Side-chain changes in a minibinder against glutathione peroxidase

The target was glutathione peroxidase from Pseudomonadota.

Target sequence: MRLAMLALATPVLLAACSEATAGPKEDAPTPPAAQETGIAMSATEFTSIDGKPLNLTGLNAKAILVVNTASRCGYTPQYAGLQELYEANKADGLVIVGVPSNDFGGQEPGSEEDVKSFCEINYGVTFPLTKKYAVTGPDQHPFYKAAVTTLGEPAQPKWNFHKILVRADGTPIKAYPSSVKPGDKALAADIEAALGS

Starting minibinder sequence: MSDEPVTDAEVDAAVAELRPLMDRALAETGGDYIEASYRVMDQIEARSPGWTRAEKTIVHNAMGPLIMEALRRARQ

Structure prediction before any mutation:
């Protein structure tokens, strides 16, 4: 039933044309007032997928891209773009942190070892991953509550592969919805700017 | 009304419906399964405003097997 509507709608036009890039570039939000300085320590403290401490402020990064992920998502090809982005920018101080989560459609059901193997085997991922966390709801990792406090509702993940750009001190700068690909030019420009600050 | 549980039958039907889109995207991209997958997902996103969480779940679960099949073909 639900899928029959998908099939009827798809065939002809959308595959042949680039979709309307409704593409007014997203303006970067103005940073919040000066009294929002940095993020609480608990909000930067994760546990890595290997069970070791992973603190955003301890990564020796100039900028951090935090991405909530899942292995059974239509956006999993973004792992390849994220790895490419990491390789291109890690020498300049970028770290990407993947946060596996089962919150959206139950699309991360496997163990941490399964997640690690999937990412390494299929996409060659070398950037750090955390253990699985909630990224929505009352049990969400404190990073996400702090990001929403700083950036507003756009920072709240609505699906897998939502992205949040973070300064070296853990302060959130900007959020990007799941459909923003790792190769997006505005994202790349924002990362370059964060790396130069 | 709350969303109904997603079933294996719904996911299997979605795989069948999405496969022609994926096959076309693979042909258009010369077998580049990353770009092909992006193209299929862009078409899905254009249609998804107003979808329930269950509808998104069905489509994303269905894309998993199609992406892995395309990846395996690319490695042969």
């Amino acid at each position: 039933m639900r899928l029959a509507m998908l099939a009827l709608a798809t065939p002809v036009l959308l595959a042949a044309c680039s979709e309307a890039t409704a593409g007014p570039k997203e303006d970067a939000p103005t940073p919040p007032a000066a009294q929002e300085t940095g993020i609480a320590m608990s909000a930067t403290e994760f546990t890595s997928i290997d069970g070791k401490p992973l603190n955003l402020t301890g990564l020796n990064a100039k900028a951090i891209l935090v991405v909530n992920t899942a292995s059974r998502c239509g956006y999993t090809p973004q792992y390849a773009g994220l790895q490419e982005l990491y390789e291109a920018n890690k020498a300049d101080g970028l770290v990407i942190v993947g946060v596996p989560s089962n919150d959206f459609g139950g699309q991360e059901p496997g163990s941490e070892e399964d997640v690690k193997s999937f990412c390494e085997i299929n996409y060659g991922v070398t950037f750090p991953l955390t253990k699985k966390y909630a990224v929505t709801g009352p049990d969400q990792h404190p990073f996400y509550k702090a990001a929403v406090t700083t950036l507003g509702e756009p920072a709240q993940p609505k699906w897998n592969f939502h992205k949040i750009l973070v300064r070296a001190d853990g302060t959130p700068i900007k959020a990007y919805p799941s459909s923003v690909k790792p190769g997006d030019k505005a994202l790349a420009a924002d990362i370059e700017a964060a790396l130069g600050s | 009304m709350s969303d109904e549980p997603v079933t294996d039958a719904e996911v299997d039907a979605a795989v069948a419906e999405l496969r022609p889109l994926m096959d076309r995207a693979l042909a258009e991209t010369g077998g580049d399964y990353i770009e092909a997958s992006y193209r299929v997902m862009d078409q899905i996103e254009a249609r998804s405003p107003g979808w329930t969480r269950a509808e998104k779940t069905i489509v994303h679960n269905a894309m998993g097997p199609l992406i892995m099949e395309a990846l395996r073909r690319a490695r042969q």

All structures and binding outcomes here were predicted computationally, and none was measured in an assay.

(1) The first variant carried Y33W in helix 2 of the binder, where the tyrosine had only grazed target N122 and Y123. The change was computed to be favorable relative to the starting design. W33 packed against target Y123, suggesting that the larger indole ring spanned a gap that the tyrosine had left open. This variant became the running best.

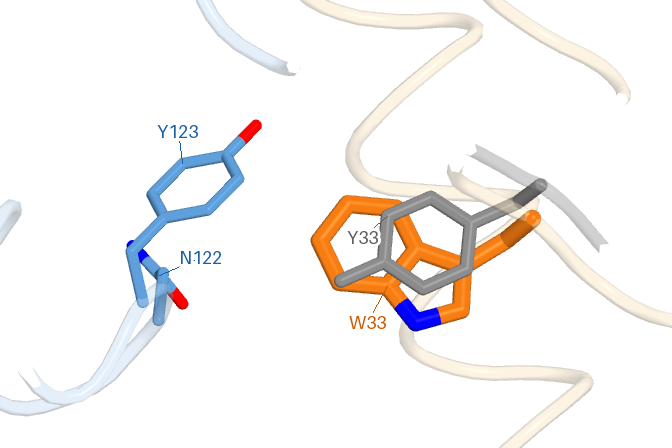
Y33W beside target N122 and Y123, with the old side chain in gray, the new one in orange and target residues in blue. Here and below, any dashes link polar atoms that lie close in one sampled model; the discussion ignores those that don't recur across predictions.

(2) In binder helix 3, I67L replaced an isoleucine that rested on target G74 and P77. It was predicted to be deleterious, and I67 was retained. Leucine touched the same residues, so the contacts did not explain the result. The β-branched shape of isoleucine may have fitted this surface more closely.

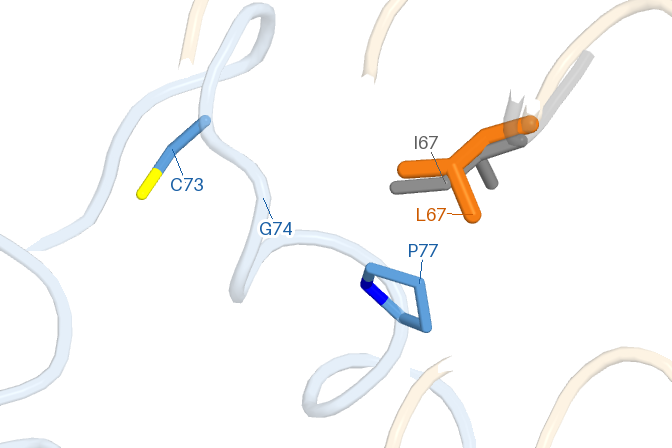
I67L with target C73, G74 and P77, the old binder overlaid on the new pose.

(3) Binder R75, near the end of helix 3, hydrogen-bonded to the backbone of target I121 and N122. The change R75E was predicted to be harmful and was dropped. Glutamate made no lasting contact with the target, probably because a shorter, acidic side chain cannot donate hydrogen bonds to backbone carbonyls as arginine can.

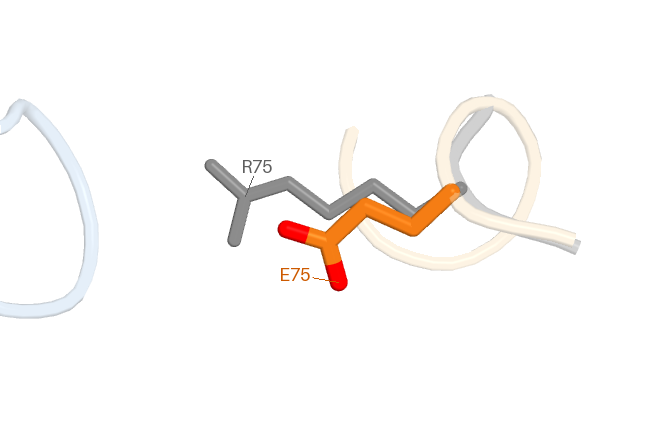
R75E, with the old binder overlaid on the new pose and no target residue near enough to be drawn.

(4) M41Q altered a helix 2 methionine that lay against target G74 and Y75. Compared with the running best, the variant was computed to be strongly unfavorable, and M41 stayed. Glutamine kept the contact with Y75 but lost G74. Elsewhere, binder E45 gained packing against target S179, and binder N61 a hydrogen bond to target Q107. These gains apparently could not offset the cost of putting a polar amide where a flexible, nonpolar side chain had fitted.

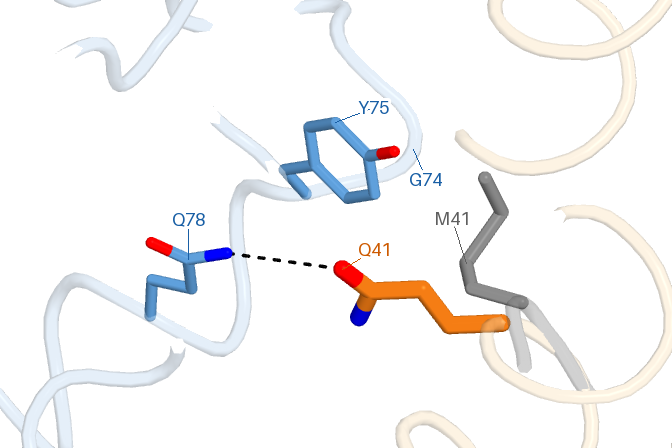
M41Q with target G74, Y75 and Q78, the old binder superimposed on the new pose.

(5) The next change was E45W, at a helix 2 glutamate that both packed against target Y75 and hydrogen-bonded to it. The prediction was that it would be markedly harmful, and it was discarded. Tryptophan only brushed Y75, and binder M63 lost its contact with target G74. The carboxylate had probably accepted a hydrogen bond from the tyrosine hydroxyl, a role that the bulky indole could not fill.

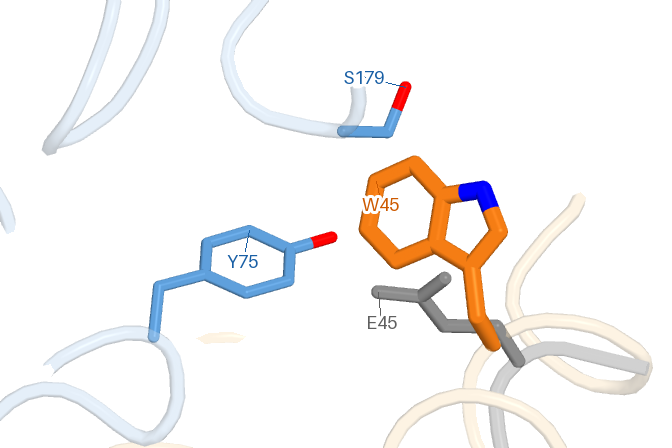
E45W shown with target Y75 and S179.

(6) G64A added a methyl group in helix 3, where glycine had made no consistent contact with the target. The change was predicted to be beneficial. A64 packed against target R72, the binder shifted its pose, and binder M63 no longer rested on target G74. The methyl may have filled a small space, and alanine also generally stabilizes a helix better than glycine does. The running best was now Y33W/G64A.

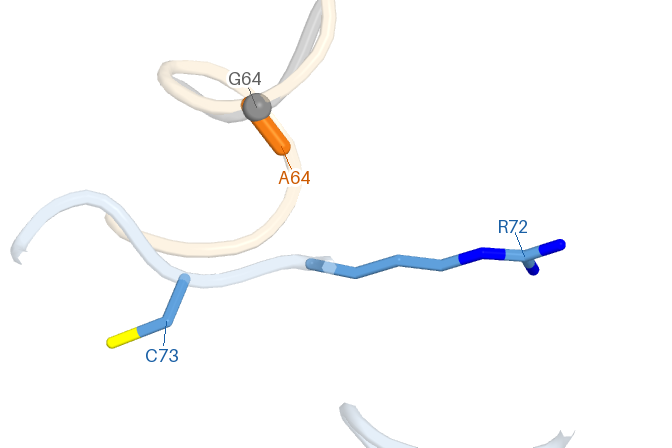
G64A with target R72 and C73, the old binder overlaid on the new pose.

(7) R47K exchanged one basic residue for another at a helix 2 position in marginal contact with target L6. Its predicted effect was neutral, so R47 was kept. The pose moved, and lysine found no stable partner on the target. The glancing contact with L6 had probably contributed little.

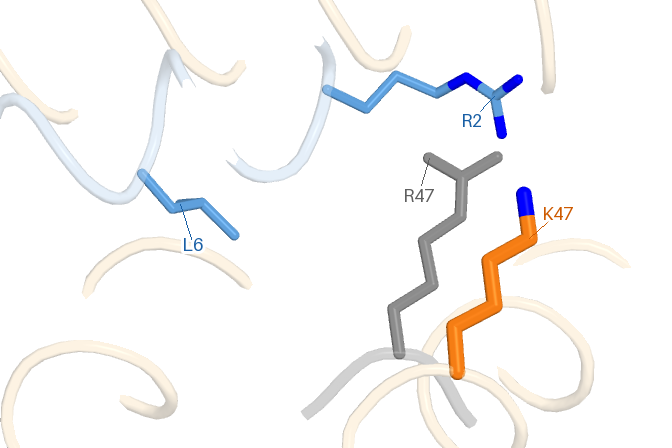
R47K near target R2 and L6.

(8) In helix 3, N61R replaced an asparagine that made only faint contact with target R72, G105 and Q107. This change was predicted to be helpful. Arginine settled against Q107 as the pose shifted. No salt bridge appeared, so its longer reach was a likelier explanation than its charge. The change was carried forward, making Y33W/G64A/N61R the running best.

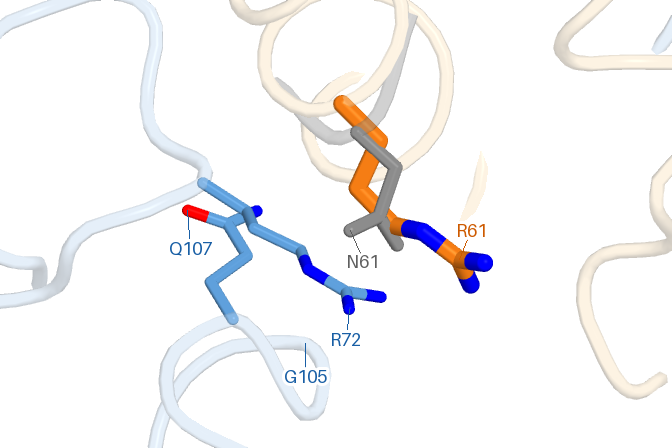
N61R alongside target R72, G105 and Q107.

(9) T57E placed an acidic side chain in helix 3, where threonine sat against G105 in a target loop. The variant was computed to be unfavorable and was set aside. Glutamate still touched G105, which left the result without a clear cause among the contacts. A longer side chain may have been harder to accommodate so near the loop backbone.

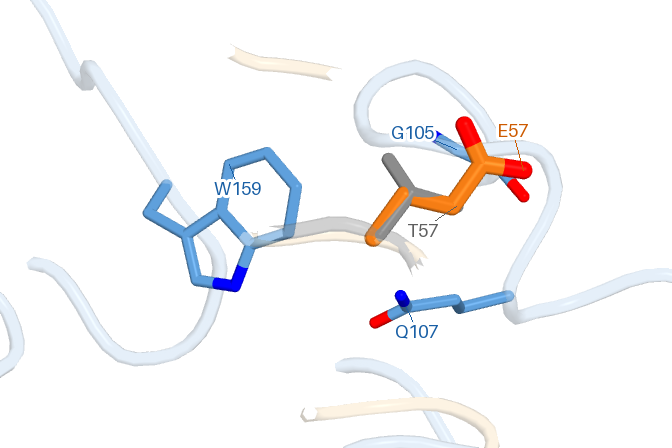
T57E with target G105, Q107 and W159.

(10) I67W introduced a much larger residue in place of the helix 3 isoleucine that contacted target G74 and P77. It was predicted to be harmful, leaving the running best unchanged. Tryptophan hydrogen-bonded to the backbone of target C73 and packed against T76, P77, F118 and Y123. In the shifted pose, binder W33, E45 and M63 gained contacts with target P77, S179 and G74, respectively. However, binder I34 and Y38 lost their packing against P77, and Y38 also lost a hydrogen bond to its backbone. The new contacts seemed to have displaced more valuable ones. Together with I67L, this suggested a site sensitive to both size and shape.

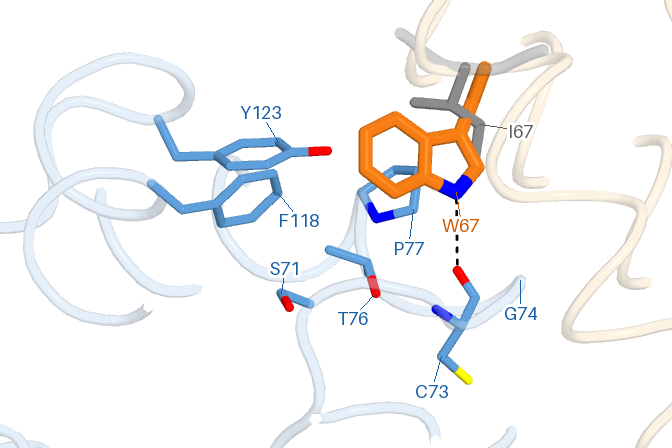
I67W among target S71, C73, G74, T76, P77, F118 and Y123.

(11) I58V shortened a helix 3 isoleucine that, in the running best, only skimmed target M5. The change was computed to be neither favorable nor unfavorable and was not adopted. Valine had no persistent target contact, and the pose shifted. The methyl group that was removed appeared to matter little to the interface.

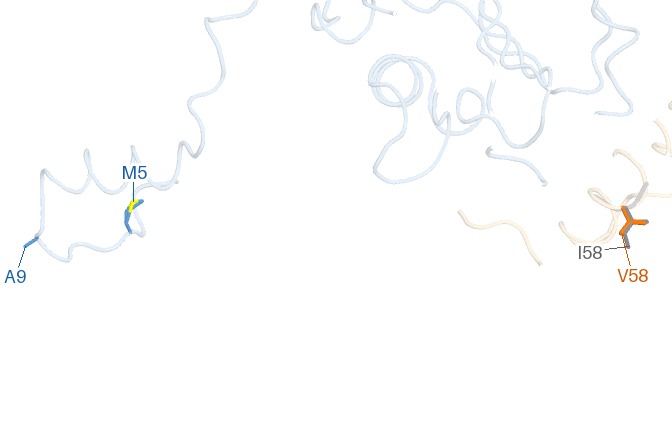
I58V near target M5 and A9.

(12) The neighboring binder residue, V59, packed against target M5 and was enlarged by V59F. The result was predicted to be neutral, and valine remained in place. Phenylalanine did not engage the target steadily. That the M5 contact could be lost without evident cost suggested that the target's N-terminal segment offered little anchorage.

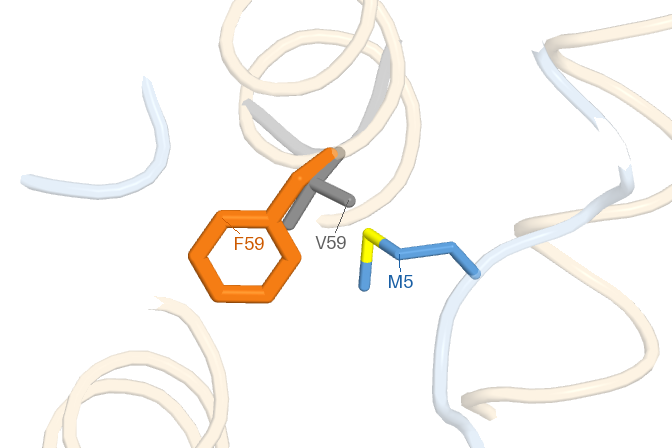
V59F shown with target M5.

(13) R47V removed the positive charge from a helix 2 arginine that by then had no regular contact with the target. Predicted to be harmless but of no benefit, it was not carried forward. The pose shifted, and valine lightly touched target L6. Since arginine, lysine and valine fared alike, this position was probably peripheral.

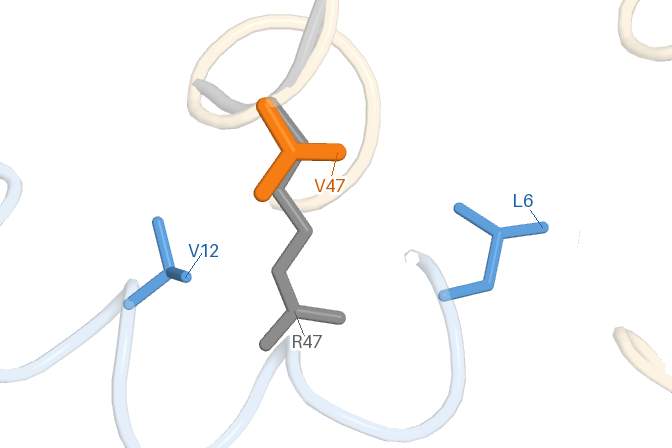
R47V with target L6 and V12, the old binder superimposed on the new pose.

(14) K56W put an aromatic ring in helix 3, where lysine lay against target W159. The change was predicted to be neutral, and K56 was retained. Tryptophan packed against both target Y75 and W159, while binder M63 regained its contact with target G74 in an altered pose. The added contacts brought no clear advantage, perhaps because the aliphatic part of lysine already covered W159 adequately.

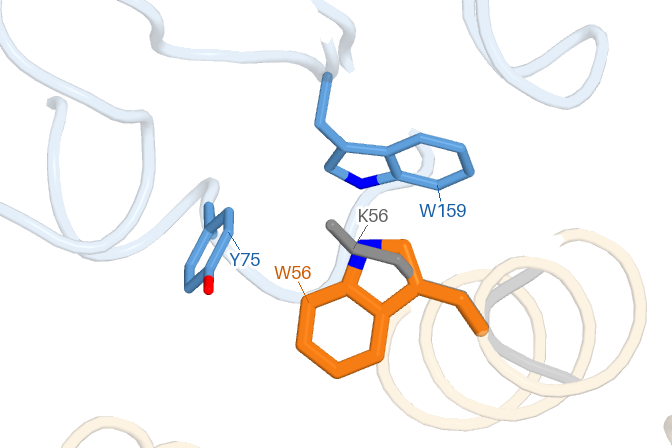
K56W beside target Y75 and W159.

(15) T57Q replaced the helix 3 threonine that rested on target G105 with a longer, uncharged residue. This variant was predicted to be deleterious and was dropped. Glutamine kept the G105 contact and also reached target W159, but binder H60 lost its packing against target G74. Because glutamine and glutamate both fared worse than threonine, greater length or the loss of β-branching was a more plausible shared cause than charge.

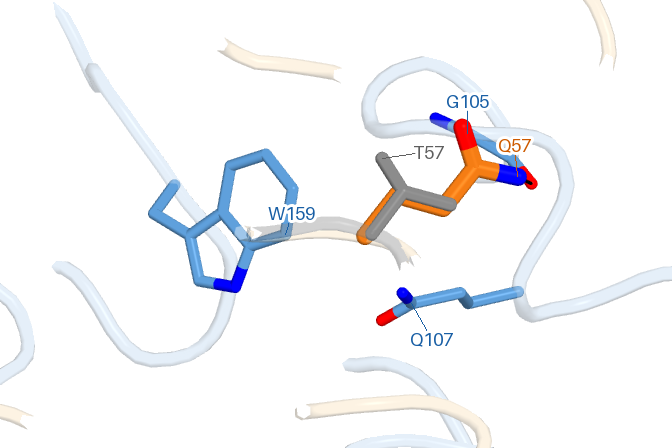
T57Q with target G105, Q107 and W159.

The best design overall was Y33W/G64A/N61R. It was computed to be far more favorable than the starting design, and its interface was predicted with confidence.

Final minibinder sequence: MSDEPVTDAEVDAAVAELRPLMDRALAETGGDWIEASYRVMDQIEARSPGWTRAEKTIVHRAMAPLIMEALRRARQ

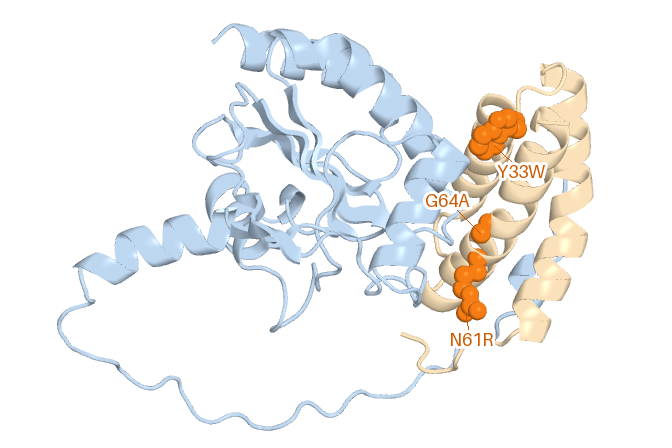
The whole final complex, with the target in pale blue, the binder in pale orange and side chains that differ from the start as orange spheres.

Taken together, the predictions favored a binder whose helices 2 and 3 covered the target segment from R72 to A80. On the binder, they favored a flexible, nonpolar methionine at 41 against target G74 and Y75, a glutamate at 45 to hydrogen-bond with Y75, and an isoleucine at 67 against G74 and P77. They also preferred a compact threonine at 57 beside target G105, and an arginine at 75 to reach the backbone of target I121 and N122. The predicted gains came from enlarging binder residues that had made little or no contact: tryptophan at 33 against target Y123, alanine at 64 against target R72, and arginine at 61 against target Q107.

Other parts of the modelled interface were never varied, so their preferences remained untested. These included binder I34, S37 and Y38 around target P77, binder D42 in a salt bridge with target K181, and binder H60 hydrogen-bonded to target W159 and the G74 backbone.

The changes tried at binder positions 47, 56, 58 and 59 made little predicted difference, and contacts with the target's N-terminal segment seemed dispensable. The predictions argued most strongly against a polar amide at 41 and a bulky aromatic at 45, and also against longer polar residues at 57, leucine or tryptophan at 67, and an acid at 75. They favored filling gaps around the existing contacts while leaving the closely fitted residues in place.